# Fitting a nanobody to a helical face of an Hpt protein

The site on this Hpt protein from Sediminispirochaeta posed a problem of mixed chemistry. Leucine and methionine side chains lay among acidic and basic residues, on helices bordered by loops. A binder had to cover the greasy patches without burying charged groups that lacked partners.

Target sequence: MRCMETIIHFDAAESALRLDRETLLMLLDAFFSTREDYIKPIKGAIESRDAEALRSEAHRLKGAANNLRVTKIGTLAQTLEKSSSDADPSLLLSTLEQIEVSFSAGEKELSVLKSEV

Starting nanobody: QVQLVESGGGLVQAGDSLRLSCAASGLTISDYSMGWFRQAPGREREFVASITRSGITFYGTDSVKGRFAISRDNAKNTMYLQMNSLKPEDTAVYYCAALRRISRGGYEFYWGQGTQVTVSS

The two are predicted to dock like this:
């Protein structure tokens, strides 16, 4: 059985950013190691029912993820960004959980990329 | 123990220049690719510049190219970021990073603690 969806589209990121492998690994490590800088504000916005903050924080995550071609996280962030102001908080938290799972899966992929030689 | 310590930040006016330093201890930078990143409040951490062990350089955005120059002085175990023609949008905490491939197919990766650069108009 094949693995599920790829989180880090490494070749696409390398091509789009015109960076060598080691520099791209630095960028990816920065993104994944600071995951709580994205997750905490999003969760806080959902729990406080602050639709404006949610849209803003989700937009920020979407931009960072898509720039690095971490597109699953970018797509999930877009779902939060486009959510209606009266969306059910439990549905929003379910989407955030998928983001958290995707961060964890991406961290495993990054560990493999760092170990390749 | 490995430490990367940034210095040279501060408050300056638009158009000024600054040189940031990243002094390493516990590692020999000639074995590492080195990089500079920056993060403004409420913003994602942004790639600024990197330099390979052989001295090949990369820069993040067009607004950085031509204004910033990364360099390394292996004898002093220190990496630099020369920042010219500073703009208010360059205001951020600047972090250095070090990365190397290890013989067992993995990488070592270290971050510094950051230095604040503030550019007033």
């Amino acid at each position: 059985m094949r693995c599920m969806e790829t989180i880090i589209h490494f070749d696409a990121a390398e091509s789009a950013l015109r960076l060598d492998r080691e520099t791209l690994l630095m960028l990816l490590d920065a993104f994944f190691s600071t995951r709580e800088d994205y997750i905490k504000p999003i969760k806080g916005a959902i729990e406080s029912r602050d639709a404006e903050a949610l849209r803003s924080e989700a937009h920020r995550l979407k931009g960072a993820a898509n720039n690095l071609r971490v597109t699953k996280i970018g797509t999930l962030a877009q779902t939060l960004e486009k959510s209606s102001s009266d969306a059910d908080p439990s549905l929003l938290l379910s989407t955030l959980e998928q983001i958290e799972v995707s961060f964890s899966a991406g961290e495993k992929e990054l560990s493999v990329l760092k170990s390749e030689v | 123990q490995v430490q990367l310590v940034e210095s040279g930040g501060g408050l300056v006016q638009a158009g000024d220049s600054l040189r940031l330093s990243c002094a390493a201890s516990g590692l020999t930078i000639s074995d590492y690719s080195m990089g500079w990143f920056r993060q403004a409040p409420g913003r994602e951490r942004e790639f600024v510049a990197s330099i390979t062990r052989s001295g090949i350089t990369f820069y993040g955005t067009d607004s950085v190219k031509g204004r910033f120059a990364i360099s390394r002085d292996n004898a002093k175990n220190t990496m630099y970021l020369q920042m010219n023609s500073l703009k208010p949008e360059d205001t951020a905490v600047y972090y250095c990073a070090a990365l190397r491939r290890i013989s067992r197919g993995g990488y070592e990766f270290y971050w510094g603690q950051g230095t604040q650069v503030t550019v007033s108009s």

All structures and binding outcomes here were computed, and nothing was measured. Residues were numbered sequentially along each chain, not by an antibody scheme.

In the starting model, the nanobody's framework residues Phe37 and Phe47 and its CDR3 residues Leu99 and Phe109 covered the target's Leu19, Leu25, Met26 and Leu27. Each variant carried substitutions in the nanobody and was compared with the baseline, the best design up to that point.

## 1. Positions 33, 99 and 107

With aspartate in place of Ser33 and phenylalanine in place of both Leu99 and Tyr107, the nanobody was predicted to bind worse. Ser33, in CDR1, had hydrogen-bonded to the target's Glu22, and Tyr107, in CDR3, to the target's Arg21. The variant could not be placed reliably, so its new contacts were unknown. An acid facing Glu22 was one plausible cost, though no substitution was isolated.

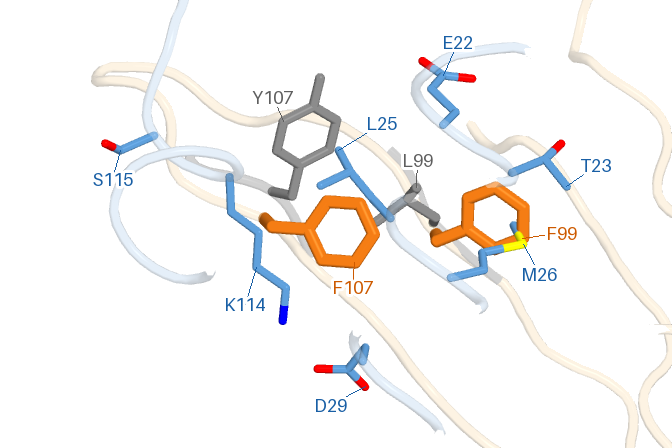
Phenylalanines at 99 and 107, overlaid on the earlier pose near the target's Glu22, Met26 and Lys114, with old side chains gray, new ones orange and target residues blue. Only one of the repeated predictions is pictured each time, with dashes for its possible hydrogen bonds; a bond that most other predictions lack is treated as absent in the text.

## 2. Position 35

Threonine in place of Gly35 was predicted to bind worse. This CDR1 glycine had only grazed the target's Met26, and the variant found no dependable pose. There may have been little room for a side chain here.

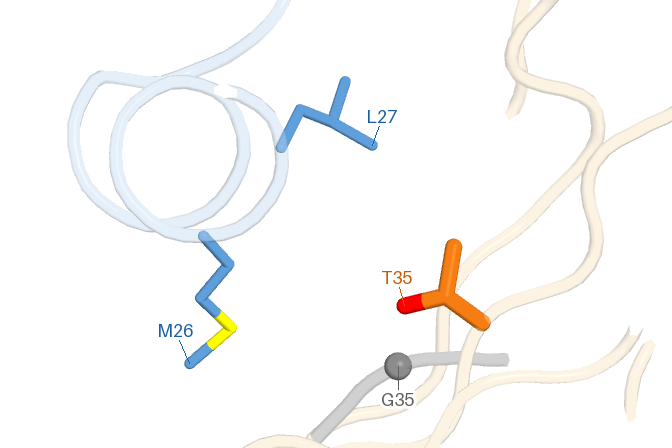
Threonine in place of Gly35, beside the target's Met26 and Leu27.

## 3. Positions 33, 58 and 107

Glycine in place of both Ser33 and Phe58, with tryptophan in place of Tyr107, weakened predicted binding and left the pose uncertain. The glycines removed the hydroxyl that had bonded to the target's Glu22 and the CDR2 ring that had covered its Leu19. Either loss, or the bulkier tryptophan, could have mattered.

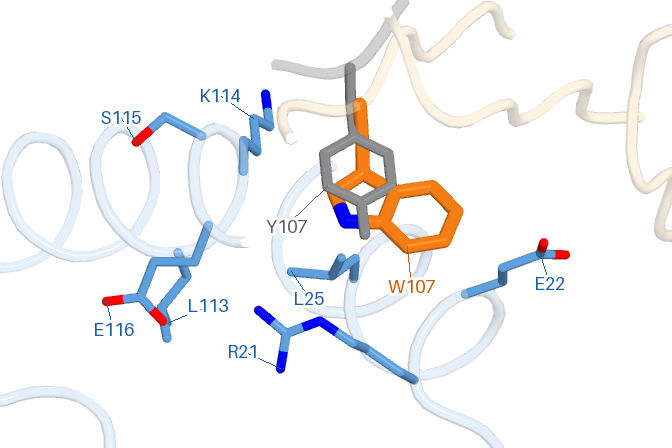
Tryptophan in place of Tyr107, near the target's Arg21, Leu25 and Lys114.

## 4. Positions 105, 106 and 109

Arginine in place of each of Gly105, Gly106 and Phe109 gave a variant predicted to bind worse, with no trustworthy pose. Gly105 had made a backbone hydrogen bond to the target's Glu116, and Phe109 had rested against its Leu25, Met26 and Asp29. A charge on that largely greasy patch may have been costly, but the three changes could not be separated.

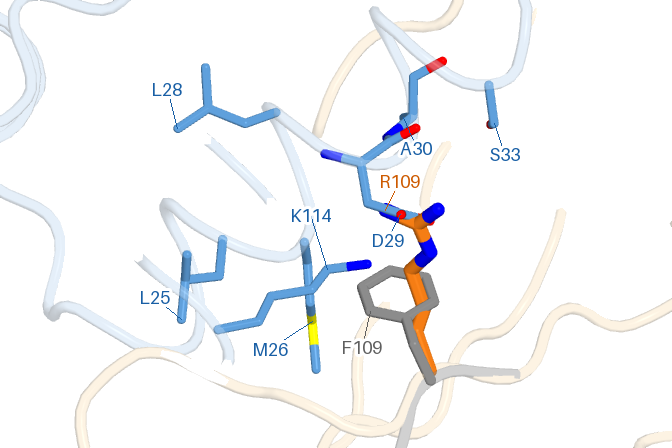
Arginine in place of Phe109, overlaid on the earlier pose near the target's Leu25, Met26 and Asp29.

## 5. Position 58

The nanobody was predicted to bind worse with aspartate in place of Phe58. The ring had lain against the target's Leu19 and Asp20. No reliable pose emerged, but the substitution probably uncovered the leucine while bringing two acids together.

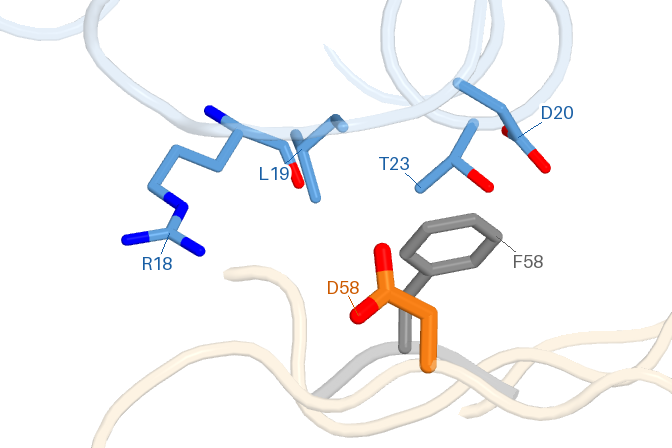
Aspartate in place of Phe58, near the target's Leu19 and Asp20.

## 6. Positions 35 and 97

Glutamate in place of Gly35 and valine in place of Ala97 were together predicted to bind worse. Both small residues had sat just within reach of the target's Met26. The pose became uncertain, consistent with the crowding suspected in variant 2.

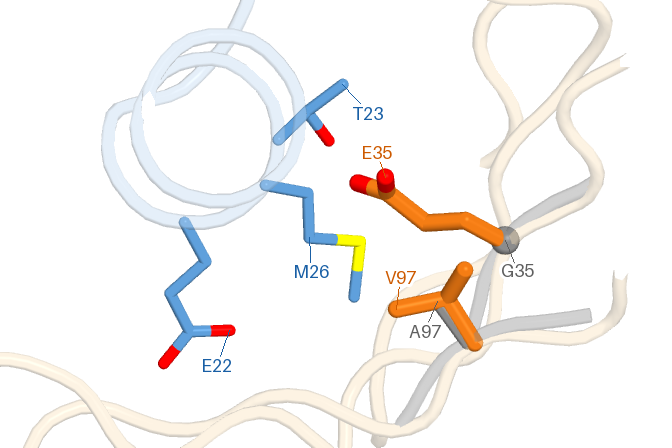
Glutamate at 35 and valine at 97, overlaid on the earlier pose near the target's Met26.

## 7. Position 109

Isoleucine in place of Phe109 was predicted to bind better, and this variant became the baseline. Where the ring had touched the target's Leu25, Met26 and Asp29, isoleucine kept only Asp29. Elsewhere, the nanobody's Arg53 gained a salt bridge to the target's Glu22. A smaller hydrophobic residue may have let the surfaces settle differently, since its own contacts did not explain the gain.

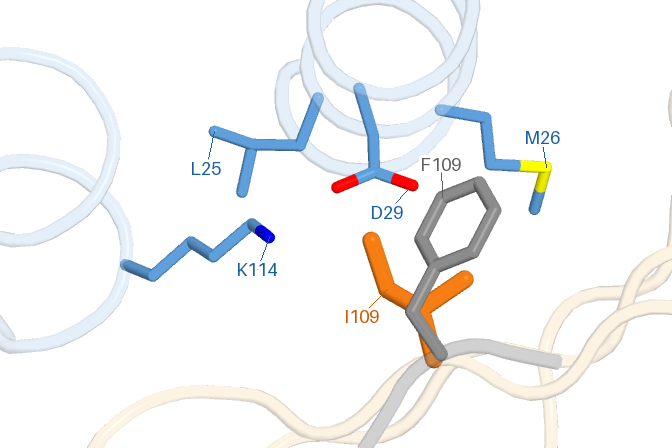
Isoleucine in place of Phe109, near the target's Leu25, Met26 and Asp29.

## 8. Positions 33 and 106

Tyrosine in place of Ser33, with lysine in place of Gly106, was predicted to bind far worse, and the pose was unresolved. Gly106 had merely brushed the target's Lys114 and Ser115, whereas Ser33 had bonded directly to its Glu22. Tyrosine carried its hydroxyl much farther out, which may have spoiled that bond.

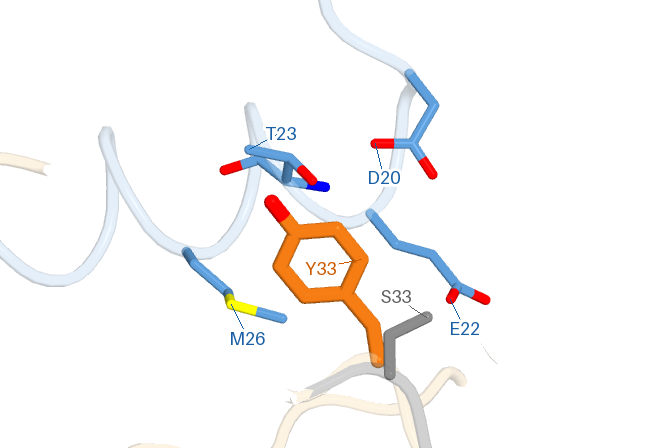
Tyrosine in place of Ser33, overlaid on the earlier pose near the target's Glu22 and Thr23.

## 9. Positions 33, 50 and 99

Isoleucine in place of Ser33, threonine in place of Ser50 and glycine in place of Leu99 made predicted binding far worse. The serines had hydrogen-bonded to the target's Glu22 and Thr23, respectively, and Leu99 had contacted its Glu22, Leu25 and Met26. No credible pose remained. Isoleucine could not replace the hydroxyl, and glycine probably left a hollow.

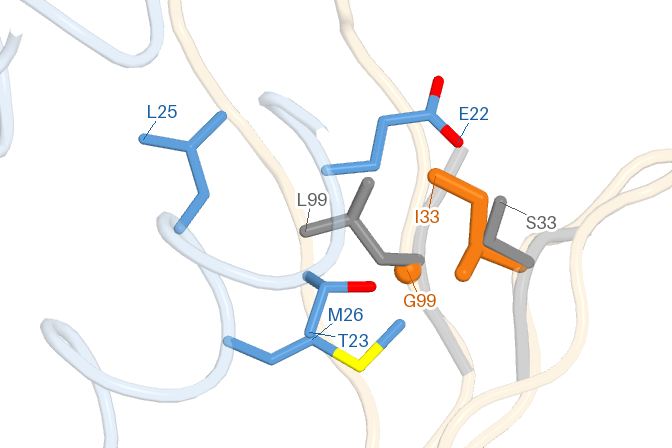
Isoleucine at 33 and glycine at 99, overlaid on the earlier pose near the target's Glu22, Leu25 and Met26.

## 10. Positions 99, 101 and 106

A variant with phenylalanine in place of Leu99, tryptophan in place of Arg101 and leucine in place of Gly106 was predicted to bind far worse. Leu99 had fitted against the target's central helix, and Arg101 against its Val117. The added CDR3 bulk may not have fitted, though the pose was too uncertain to tell.

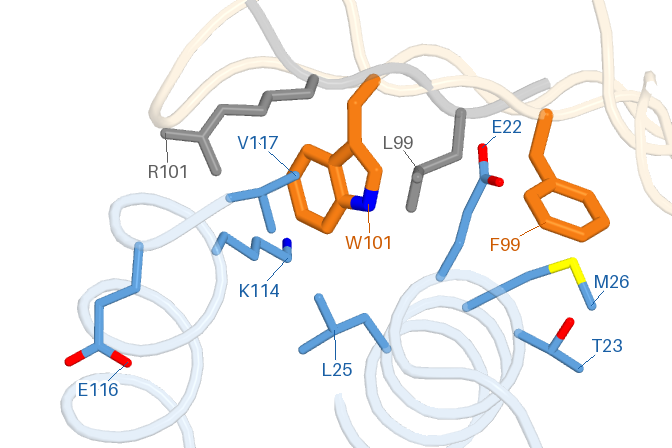
Phenylalanine at 99 and tryptophan at 101, near the target's Leu25, Met26 and Val117.

## 11. Position 106

Asparagine in place of Gly106 was predicted to bind worse and yielded no firm pose. The glycine's faint contact with the target's Lys114 and Ser115 offered no explanation. An effect on loop shape was possible.

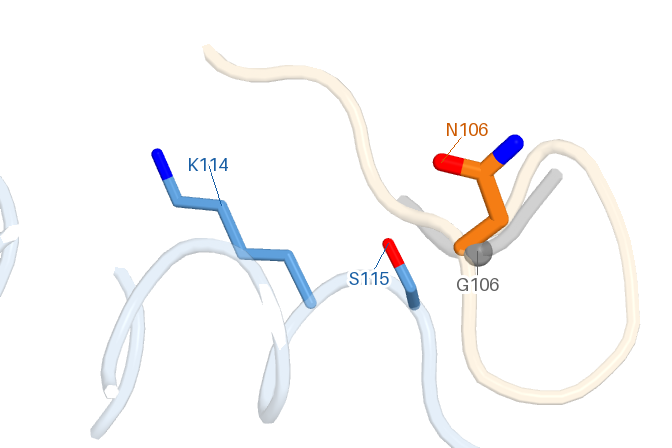
Asparagine in place of Gly106, beside the target's Lys114 and Ser115.

## 12. Positions 99, 106 and 107

Predicted binding was far worse with phenylalanine in place of Leu99, leucine in place of Gly106 and asparagine in place of Tyr107. The tyrosine had touched the target's Glu22, Leu25 and Lys114, a span that asparagine was probably too short to cover. The pose was unreliable, and the other two substitutions, shared with variant 10, were also suspects.

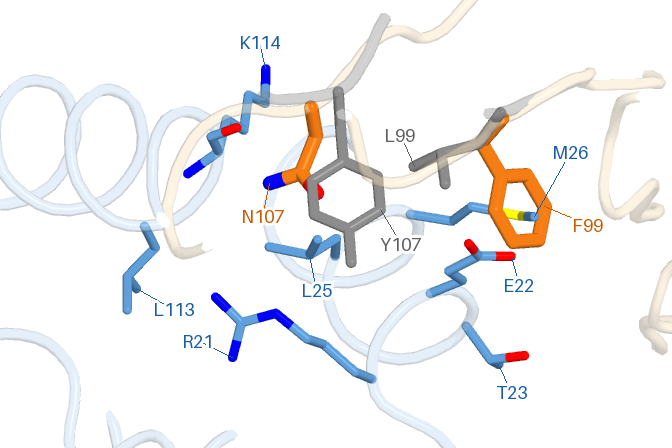
Phenylalanine at 99 and asparagine at 107, overlaid on the earlier pose near the target's Glu22, Leu25 and Lys114.

## 13. Positions 58, 99 and 107

Tryptophan in place of both Phe58 and Tyr107, with phenylalanine in place of Leu99, was predicted to bind far worse and could not be positioned with confidence. Residues already touching the target's Leu19 or Leu25 had all grown, suggesting crowding. Phenylalanine at 99 had repeatedly accompanied losses, but never alone.

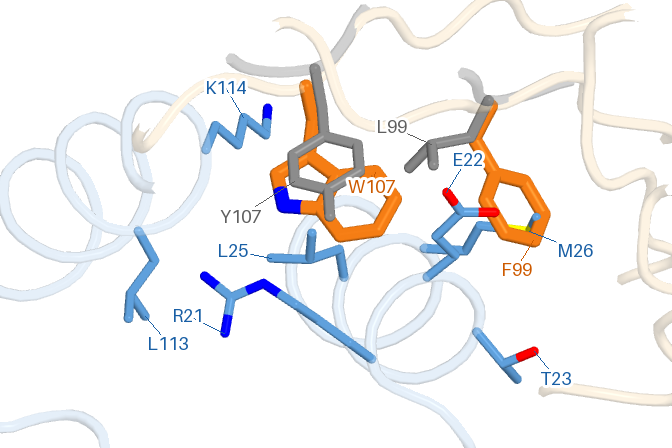
Phenylalanine at 99 and tryptophan at 107, overlaid on the earlier pose near the target's Glu22, Leu25 and Met26.

## 14. Positions 33 and 107

With tyrosine in place of Ser33 and arginine in place of Tyr107, the nanobody was predicted to bind far worse. Both original residues had touched the target's Glu22, and no dependable pose showed what replaced those contacts. Tyrosine at 33, shared with variant 8, was a plausible common cause.

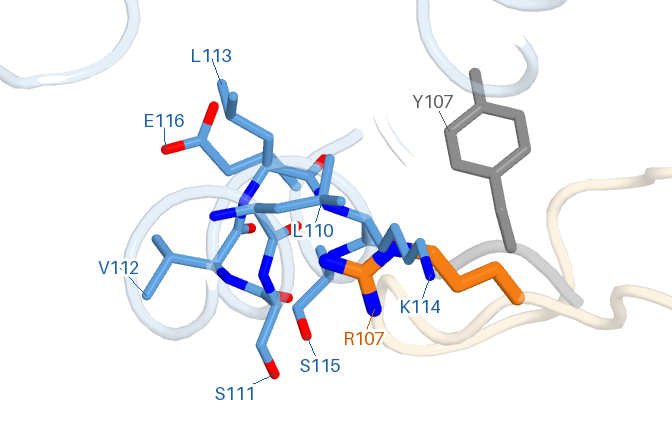
Arginine in place of Tyr107, overlaid on the earlier pose near the target's Leu113, Lys114 and Glu116.

## 15. Positions 32 and 105

Asparagine in place of Tyr32 and arginine in place of Gly105 were predicted to bind better, and both entered the baseline. Position 32 made no steady contact before or after, and position 105 shifted from grazing the target's Lys114 and Ser115 to grazing its Ser115 and Val117.

Elsewhere, the nanobody's Tyr107 gained a hydrogen bond to the target's Glu22 and its Arg45 reached the target's Thr34, while its Phe47 lost the target's Leu19. The benefit therefore seemed indirect, and neither substitution could be credited alone.

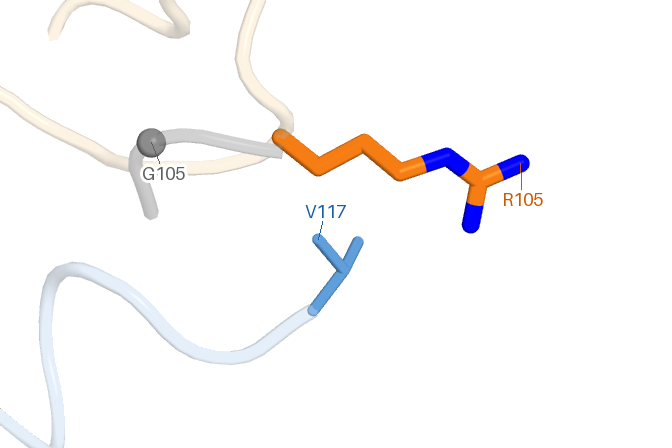
Arginine in place of Gly105, near the target's Val117, with the old binder overlaid on the new pose.

## 16. Position 107

Arginine in place of Tyr107 was predicted to bind about as well as the baseline, which was retained. Arginine kept the contacts with the target's Leu25 and Lys114, including the backbone-to-backbone bond to Lys114. It turned the hydrogen bond to Glu22 into a salt bridge and added bonds to the target's backbone at Lys114 and Glu116.

However, it approached the target's positive Arg21, and the nanobody's Arg45 lost the target's Thr34. Gains and costs apparently cancelled. This tolerance of arginine also strengthened the suspicion against Tyr33 in variant 14.

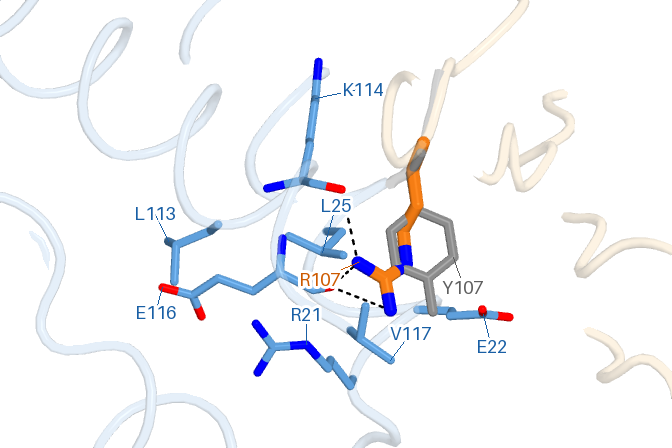
Arginine in place of Tyr107, near the target's Arg21, Glu22, Lys114 and Glu116.

## 17. Positions 56, 106 and 107

Glycine in place of Ile56, lysine in place of Gly106 and arginine in place of Tyr107 were predicted to bind better, and all were kept. Position 56, in CDR2, had no steady contact either way, and Lys106 only skimmed the target's Lys114 and Ser115. Arg107 gave up the tyrosine's contacts with the target's Glu22 and Leu25 but bonded to its backbone at Lys114 and Glu116, now without crowding Arg21. The nanobody's Ile109 reached the target's Leu25, while Arg45 lost its contact with the target's Thr34.

Because arginine alone had been neutral, the gain apparently required one or both companion substitutions, perhaps through a change in loop shape.

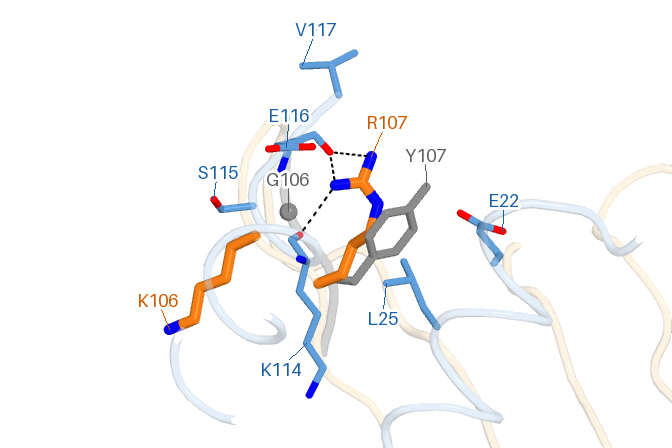
Lysine at 106 and arginine at 107, near the target's Lys114, Ser115 and Glu116.

## What the predictions favored

Variant 17 was the best design overall, with a confidently modelled interface, and was predicted to bind far better than the start.

Final nanobody: QVQLVESGGGLVQAGDSLRLSCAASGLTISDNSMGWFRQAPGREREFVASITRSGGTFYGTDSVKGRFAISRDNAKNTMYLQMNSLKPEDTAVYYCAALRRISRRKREIYWGQGTQVTVSS

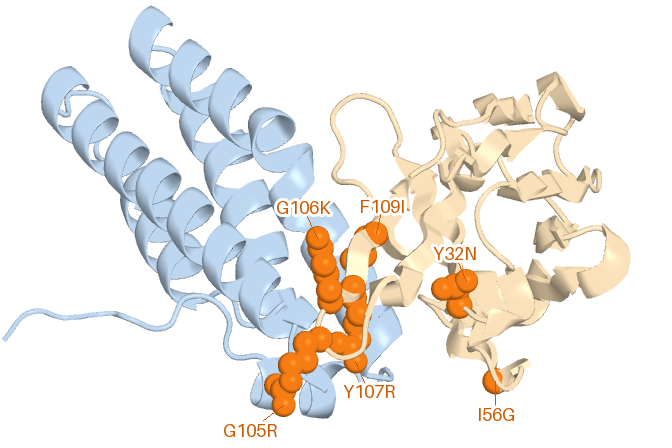
The whole final complex, with the target pale blue, the binder pale orange and the changed side chains (Asn32, Gly56, Arg105, Lys106, Arg107 and Ile109) as orange spheres.

The predictions favored hydrophobic cover for the target's Leu19, Leu25, Met26 and Leu27, supplied by the nanobody's Phe37, Phe47, Phe58, Leu99 and Ile109. At 109, isoleucine was preferred to the larger ring. Polar partners surrounded this core: the nanobody's Ser33, Ser50, Trp111 and Gln39 hydrogen-bonded to the target's Glu22, Thr23, Asp29 and Asp37, respectively. Near the target's C-terminus, long basic side chains at 105 to 107 were accommodated, with Arg107 bonding to the target's backbone, although their individual benefit was not established.

The clearest things to avoid, each tested alone, were threonine at 35, aspartate at 58 and asparagine at 106. Every variant that replaced Ser33 or Leu99 was also predicted to bind worse, though always alongside other changes. Overall, the predictions favored keeping the small hydroxyls and the central leucine, leaving room beside the target's Met26, and making adjustments mainly toward the end of CDR3.